Student: The target is a nucleotidyltransferase domain-containing protein from Brevibacillus: MHRQSIMNRIEQDLLKDSNILSVFYGGSIGNQNTDLHSDIDLRIVVKDEFYEEYLALKKQRAKNWGNVLFYEDDPLANYSVAHFSSFIKVDSFYYRAEDMQPSMVTS

The starting binder is a nanobody: EVQLVESGGGLVQAGESLRLSCAASGSIAGATVAGWYRQPPGKQREGVAAIYLDESTGYAESVKGRFAISKANAKNTVYLQMNSLRPEDTAVYYCKVERRRKDYWGQGTQVTVSS

Folding the sequences together gives this model.
């Protein structure tokens, strides 16, 4: 219930942004080695020329999706970890368009 | 490597108070979040209260003003003070600690509030 509400807000925020080329939910095969436990694993593909700007504003962006109680601050990371008042944790990863690959499966 | 044991549950009358304790087998200093969840009969587990690394707190709307979370790092213990208990607070209460990007859960303690 709370997860779907945040997902709706994420989609409303991100899908209207013309500098965001793709949005999808992770937990993909490519992240099998992470011990991070999150309720939502979000992937955001940004036009190459806007990538650094979006990384710089990733904390502020997460506030569009709900009431953030705690943000795990890592300004050098290409991801954002936000804990919302609904007890939902969202991990969001930012990629350049040039970084995009089909699902990455290692043998 | 961190074991969590909840205690303090029991049967109480509506309007009464209980204090739950969650004793950790190791240091909870540096934990990103420590918190309480509950699973009411026949329902999914839901968040109740959390205390974060910066000591900010969050509460489910249904418990705000009645419950208070705290922690004592020197005792490796997280507490939940539950006041003005209602029958709808009846649930198994679980402690959760997130540390080094891993979640640890306790086995739960039953709280039953009769009318």
């Amino acid at each position: 219930m709370h997860r779907q509400s945040i997902m709706n807000r994420i989609e409303q925020d991100l899908l209207k942004d013309s500098n965001i080329l793709s949005v999808f939910y992770g937990g993909s095969i490519g992240n099998q080695n992470t011990d991070l436990h999150s309720d939502i694993d979000l992937r955001i593909v940004v036009k190459d020329e806007f990538y650094e700007e979006y990384l710089a504003l990733k904390k502020q962006r997460a506030k569009n999706w709900g009431n953030v109680l705690f943000y795990e601050d890592d300004p050098l990371a290409n991801y954002s970890v936000a804990h919302f008042s609904s007890f939902i944790k969202v991990d969001s990863f930012y990629y350049r368009a040039e970084d995009m690959q089909p699902s990455m499966v290692t043998s | 490597e961190v074991q969590l044991v909840e205690s303090g549950g029991g049967l109480v009358q509506a309007g009464e108070s209980l204090r739950l304790s969650c004793a950790a087998s190791g240091s909870i200093a540096g934990a990103t979040v420590a918190g309480w969840y509950r699973q009411p009969p026949g329902k999914q587990r839901e968040g109740v209260a959390a205390i974060y690394l910066d000591e900010s707190t969050g509460y489910a709307e249904s418990v705000k003003g009645r419950f208070a979370i705290s922690k004592a790092n020197a005792k490796n213990t997280v507490y939940l003070q539950m006041n003005s208990l209602r029958p709808e607070d009846t649930a198994v209460y679980y402690c959760k600690v997130e540390r080094r990007r891993k979640d640890y859960w306790g086995q739960g303690t039953q709280v039953t509030v009769s009318s």

With residues numbered sequentially along each chain, where do they meet?

Tutor: On target strands carrying Leu69, Phe70, His83, Phe87 and Lys89, beside loops carrying Leu36, His37 and Glu72. The binder's CDR2 covers the hydrophobic residues, with CDR1 and CDR3 near the charged ones. Every structure and binding effect here is a computed estimate, not a measurement.

Student: Would D54W+G58R+D103Y be a gain or a loss for binding?

Tutor: A large predicted loss. In the parent sequence, CDR2's Asp54 rests on target Phe70, Gly58 grazes target Leu69 and Phe87, and CDR3's Asp103 has no steady partner. The mutant has no reliable pose. Added bulk may crowd the interface, but no single swap can be blamed.

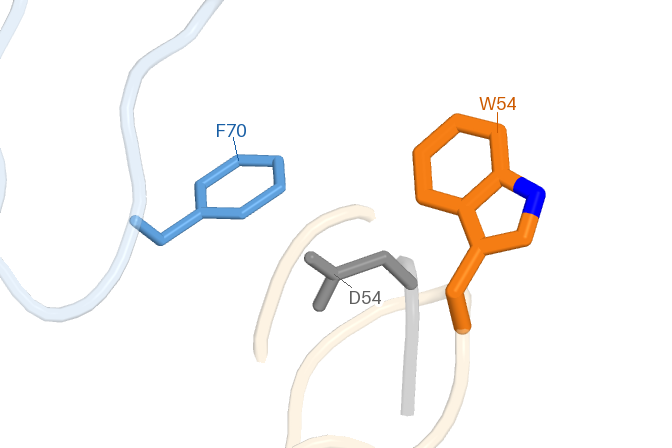
D54W near target Phe70, overlaid on the parent pose, with the old side chain gray, the new one orange and target residues blue. Dashes in these pictures mark polar contacts in a single prediction; only those that persist from model to model count as bonds in the text.

Student: Is R101K favourable or unfavourable?

Tutor: Neither; it looks neutral in the prediction. CDR3's Arg101 has no lasting contact, while lysine forms a salt bridge with target Glu72. Exposed ion pairs often bring little, since water competes for both charges. Arginine stays.

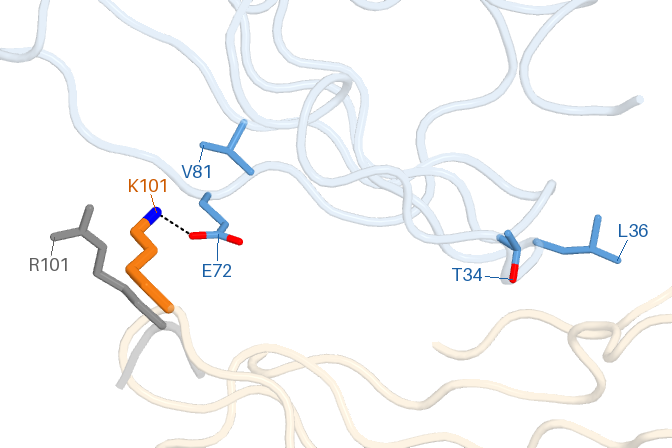
R101K with target Thr34, Leu36, Glu72 and Val81.

Student: Does T32G improve, impair or maintain binding?

Tutor: It likely impairs it severely. Thr32, in CDR1, lies against target Phe70 and Glu72, and with glycine the placement becomes uncertain. Losing the whole side chain may leave a gap or loosen the loop.

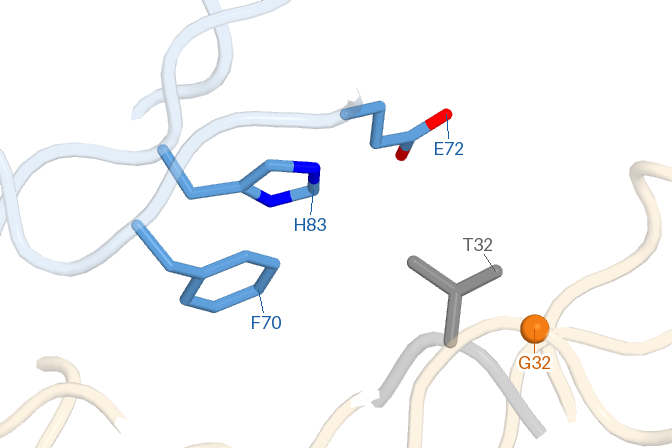
T32G with target Phe70, Glu72 and His83.

Student: Does A50V+D54F+E98W give better affinity than the parent sequence?

Tutor: No, poorer predicted affinity, with no dependable pose. Binder Ala50 and Asp54 originally touch target Phe87 and Phe70, and CDR3's Glu98 pairs with target Lys89 while sitting near the like-charged Glu72. Larger hydrophobic groups may not fit, and tryptophan cannot keep that salt bridge.

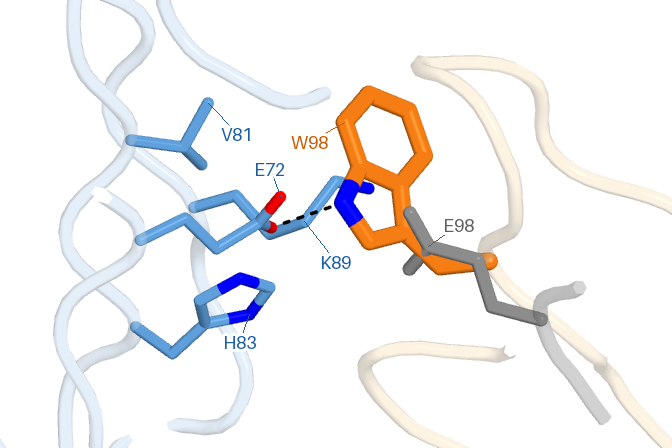
E98W with target Glu72, Val81, His83 and Lys89.

Student: Does L53Y+D54Q+D103F do anything to binding?

Tutor: Yes, it is predicted to weaken it greatly. Binder Leu53 and Asp54 both lean on target Phe70, so enlarging them could disturb that fit. With Asp103 also changed and no trustworthy pose, the cause stays open.

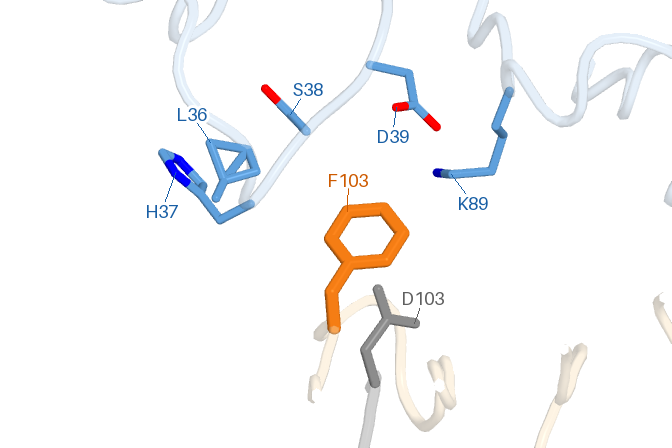
D103F with target Leu36, His37, Ser38, Asp39 and Lys89.

Student: Would Y59D be a gain or a loss?

Tutor: Neither one, by the prediction. Tyrosine and aspartate both merely brush target Phe87, suggesting this CDR2 position is peripheral. Binder Arg45 and Trp105 pick up contacts with target Leu36 without evident benefit, and Tyr59 stays.

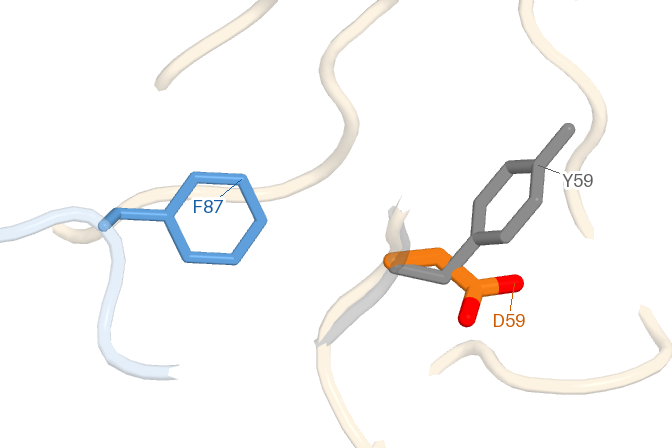
Y59D near target Phe87, with the old binder overlaid on the new pose.

Student: Is S56T favourable or unfavourable?

Tutor: Favourable in the prediction, so it enters the parent sequence. Both side chains only graze target Leu69, so the contacts don't explain the gain. Threonine's branching might steady CDR2.

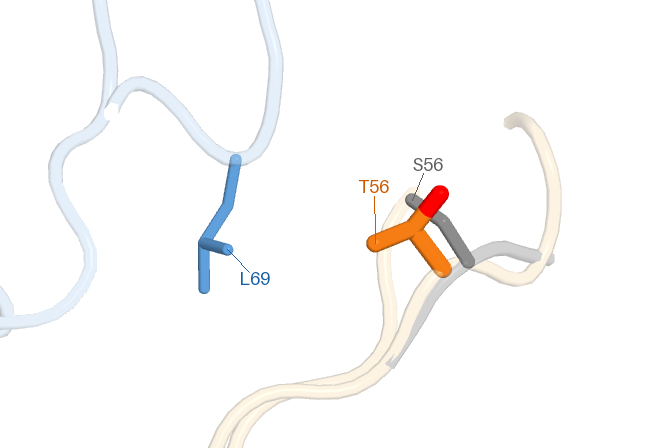
S56T beside target Leu69.

Student: What is your estimate for E98R?

Tutor: It likely impairs binding badly, and no clear pose emerges. Reversing this binder charge should relieve repulsion from target Glu72, but it also turns the salt bridge with target Lys89 into a meeting of positive charges. In this parent sequence, that trade may be too costly.

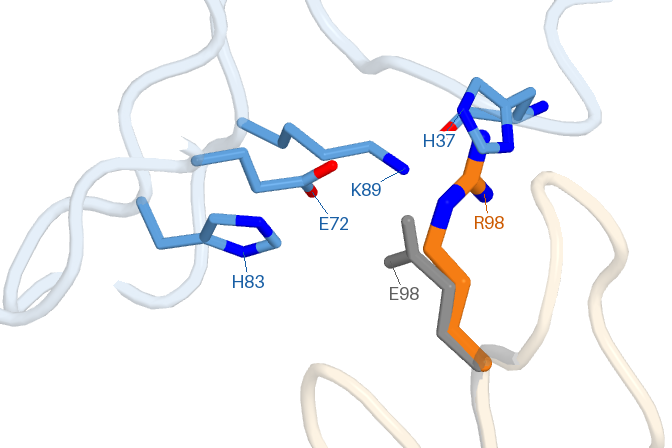
E98R overlaid on the parent pose, with target His37, Glu72, His83 and Lys89.

Student: Does L53D+Y59F+E98R give better affinity?

Tutor: No, much poorer predicted affinity, again without a settled pose. Binder Leu53, which covers target Phe70, becomes charged, while Tyr59, at the edge of target Phe87, loses its hydroxyl. E98R alone already does comparable harm, so we learn little about the other swaps.

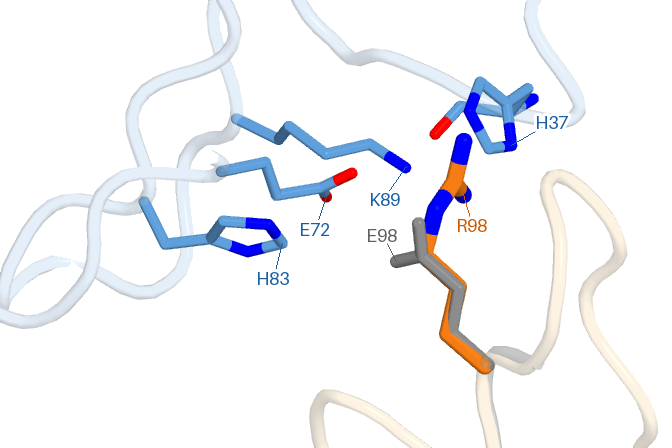
E98R from this mutant overlaid on the parent pose, with target His37, Glu72, His83 and Lys89.

Student: Does Y52N+L53A+D54L affect binding at all?

Tutor: Yes, it is expected to weaken it. Binder Tyr52 spans target Leu69, Phe70 and His83, whereas asparagine reaches only Phe70, and the new Ala53 and Leu54 hold nothing steadily. The binder shifts: its Thr32 and Ala50 lose their contacts, and its Val33 moves onto target Phe70, Glu72 and His83. That apparently cannot replace the CDR2 packing.

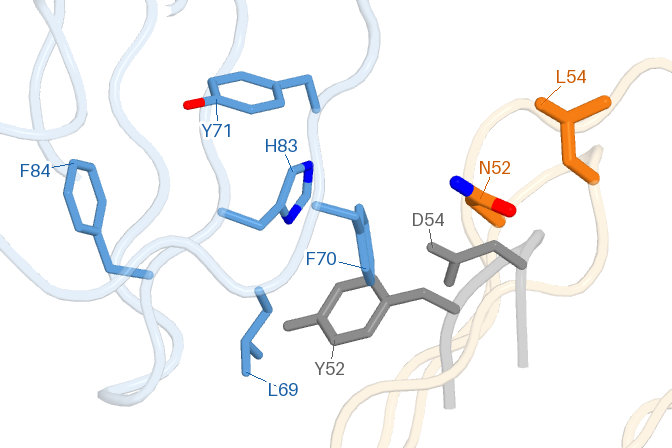
Y52N and D54L with target Leu69, Phe70, Tyr71, His83 and Phe84.

Student: Would T32A be a gain or a loss?

Tutor: Neither one is predicted, so the parent sequence stands. Alanine gives up threonine's contact with target Phe70 but still meets target Glu72. Given how glycine fares, a methyl group seems enough here, whether for packing or for restraining the backbone.

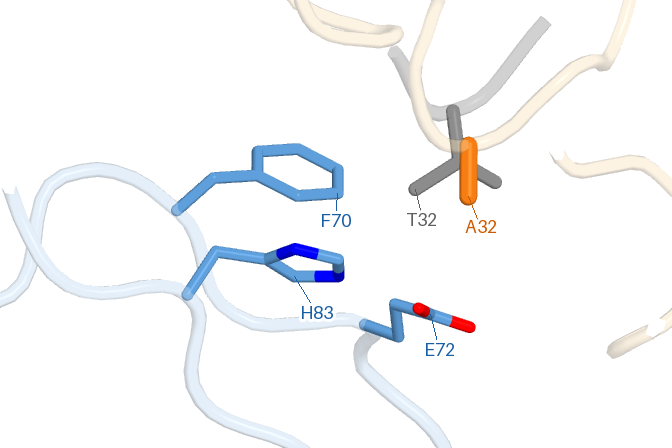
T32A with target Phe70, Glu72 and His83.

Student: Is T32A+A50N+K102R favourable or unfavourable?

Tutor: Predicted favourable, and all three carry forward. Binder Ala32 again keeps only target Glu72, and Asn50 sits on target Phe87 as alanine does. In CDR3, Arg102 forms a salt bridge with target Asp35, where lysine has no steady partner. Since T32A alone is neutral, the other two are the likelier contributors, but they can't be separated.

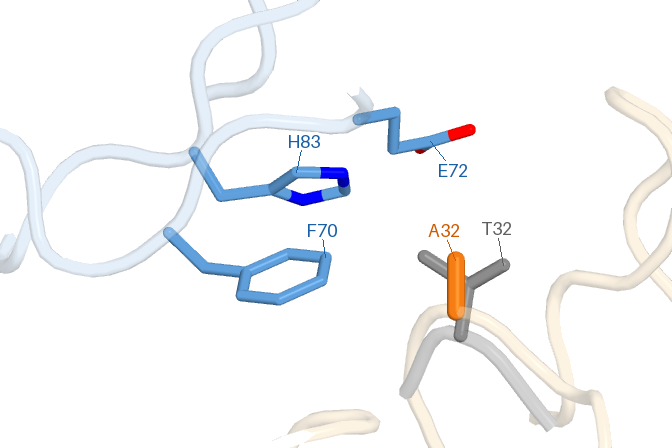
T32A in the triple mutant, with target Phe70, Glu72 and His83.

Student: Does Y52A+Y59V+D103Y improve, impair or maintain binding?

Tutor: It likely impairs it greatly, leaving no credible pose. The binder loses Tyr52's broad ring and Tyr59's light touch on target Phe87. In this parent sequence, its Asp103 also hydrogen-bonds to target His37 and pairs with target Lys89, so two anchors may go at once.

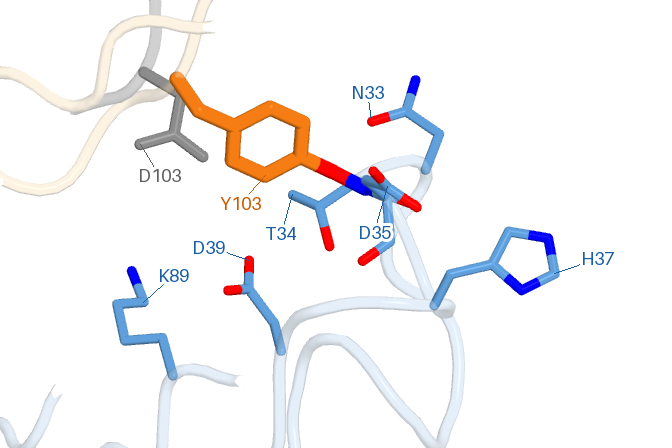
D103Y with nearby target residues, including His37, Asp39 and Lys89.

Student: Does A29S+Y52A+D54S give better affinity?

Tutor: No, far poorer predicted affinity, and the placement is unresolved. CDR1's Ala29 has no regular contact, but binder Tyr52 and Asp54 both meet target Phe70. Removing the tyrosine is the obvious suspect, though that swap isn't isolated.

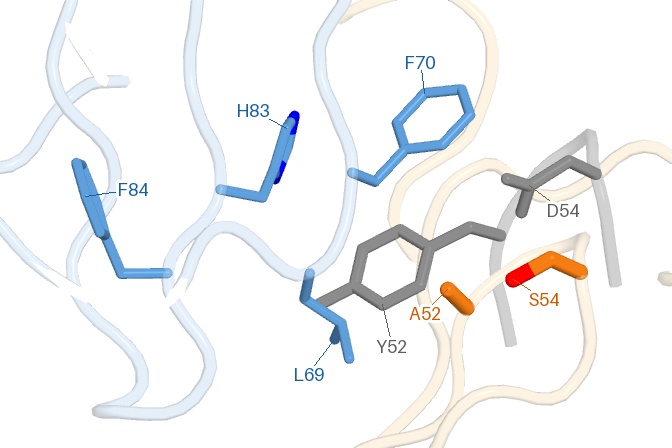
Y52A and D54S with target Leu69, Phe70, His83 and Phe84.

Student: Does N50A+G58A+R102K do anything to binding?

Tutor: Yes, it weakens predicted binding. Binder Ala50 still meets target Phe87, and Ala58 now packs there too, where glycine only skims it. But Lys102 loses the salt bridge with target Asp35, and the added packing seems not to make up for the two reversions.

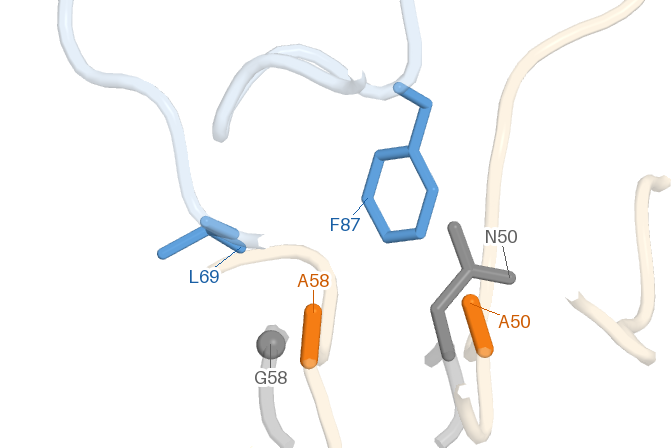
G58A and N50A with target Leu69 and Phe87.

Student: Would N50A+T56S+R102K be a gain or a loss?

Tutor: A large predicted loss. Binder Ala50 keeps target Phe87, the bridge to target Asp35 disappears again, and binder Ser56 only brushes target Leu69 and Phe70. The steeper drop fits the earlier preference for Thr56, although this mutant also lacks Ala58.

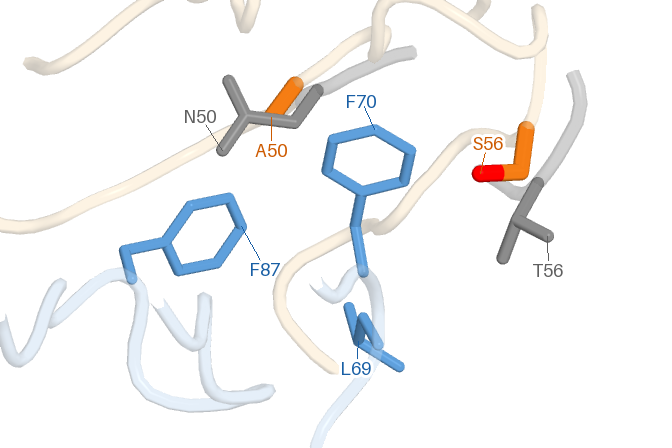
N50A and T56S with target Leu69, Phe70 and Phe87.

Student: Is D54N+E55G+E98R favourable or unfavourable?

Tutor: Favourable in the prediction, and it becomes the parent sequence. Binder Asn54 keeps the contact with target Phe70, position 55 touches nothing steadily either way, and Thr56 now packs against target Leu69. Binder Arg98 forms a salt bridge with target Glu72 and lies along target Lys89 despite their like charges. E98R is harmful alone in the earlier background, so it seems to depend on context: perhaps the removal of two CDR2 acids, the glycine's flexibility, or the swaps adopted since.

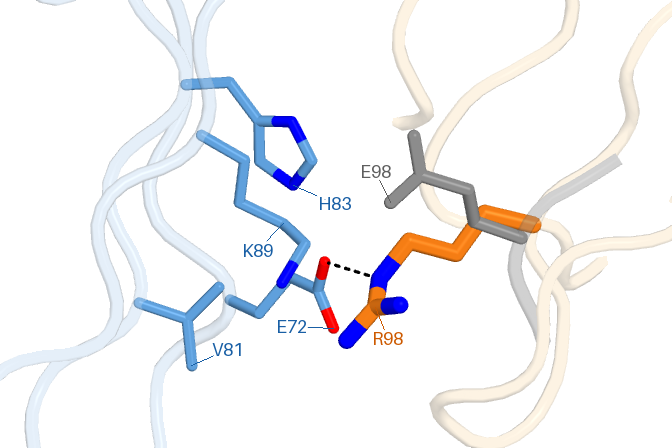
E98R with target Glu72, Val81, His83 and Lys89.

Student: What is your estimate for A32G+Y52M+L53Y?

Tutor: It likely impairs binding severely, with no convincing pose. The binder loses Ala32's methyl against target Glu72, trades Tyr52's ring for a flexible chain, and replaces Leu53 with a bulkier group at target Phe70. Glycine at 32 is damaging by itself earlier, so it could suffice here.

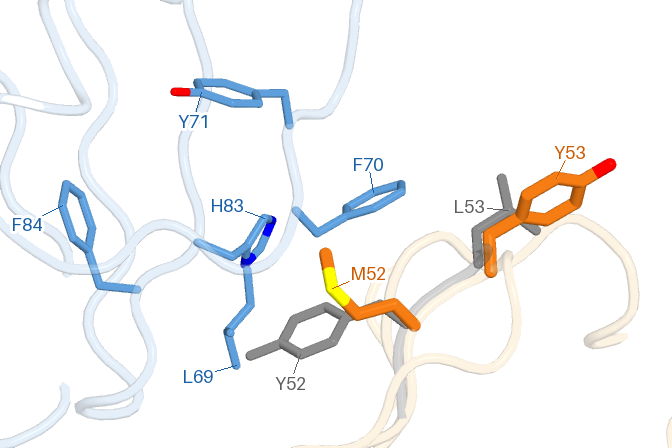
Y52M and L53Y overlaid on the parent pose, with target Leu69, Phe70, Tyr71, His83 and Phe84.

Student: Which design comes out best overall?

Tutor: The one carrying T32A+A50N+D54N+E55G+S56T+E98R+K102R: EVQLVESGGGLVQAGESLRLSCAASGSIAGAAVAGWYRQPPGKQREGVANIYLNGTTGYAESVKGRFAISKANAKNTVYLQMNSLRPEDTAVYYCKVRRRRRDYWGQGTQVTVSS

It is predicted to bind far better than the start, with a confidently modelled interface. Beyond the CDR2 packing, binder Val33 meets target His83, and binder Arg101 pairs with target Glu72 and hydrogen-bonds to target Tyr79. The framework joins in: Tyr37 packs against target His37, Arg45 and Glu46 make backbone hydrogen bonds to it, and Gln44 touches target Leu36. Binder Arg102's bridge to target Asp35 is no longer evident, and binder Asp103 now sits near the like-charged target Asp39.

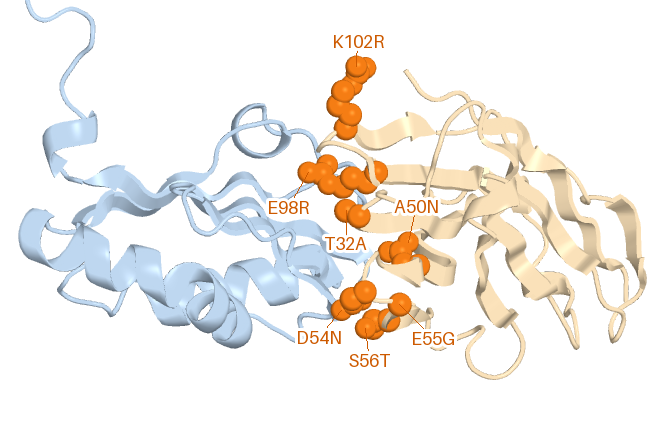
The whole final complex, with the target pale blue, the binder pale orange and side chains that differ from the start as orange spheres.

Student: So what does this target want from a binder?

Tutor: The predictions favor a close fit over target Leu69, Phe70, His83 and Phe87. On the binder, that means a broad aromatic at 52, leucine at 53, threonine at 56, and modest side chains such as asparagine at 50 and 54. Position 32 needs a small side chain, alanine or threonine, while 59 looks tolerant. They also favor CDR3 arginines facing target Glu72, though Arg98 appears in an improvement only alongside Asn54 and Gly55, and they favor keeping Asn50 and Arg102 as a pair.

They argue against glycine at 32 and against reversing the charge at 98 in isolation. Replacing Tyr52 or Leu53, or putting aromatics at 54 or 103, also looks risky, though that evidence comes only from combined swaps.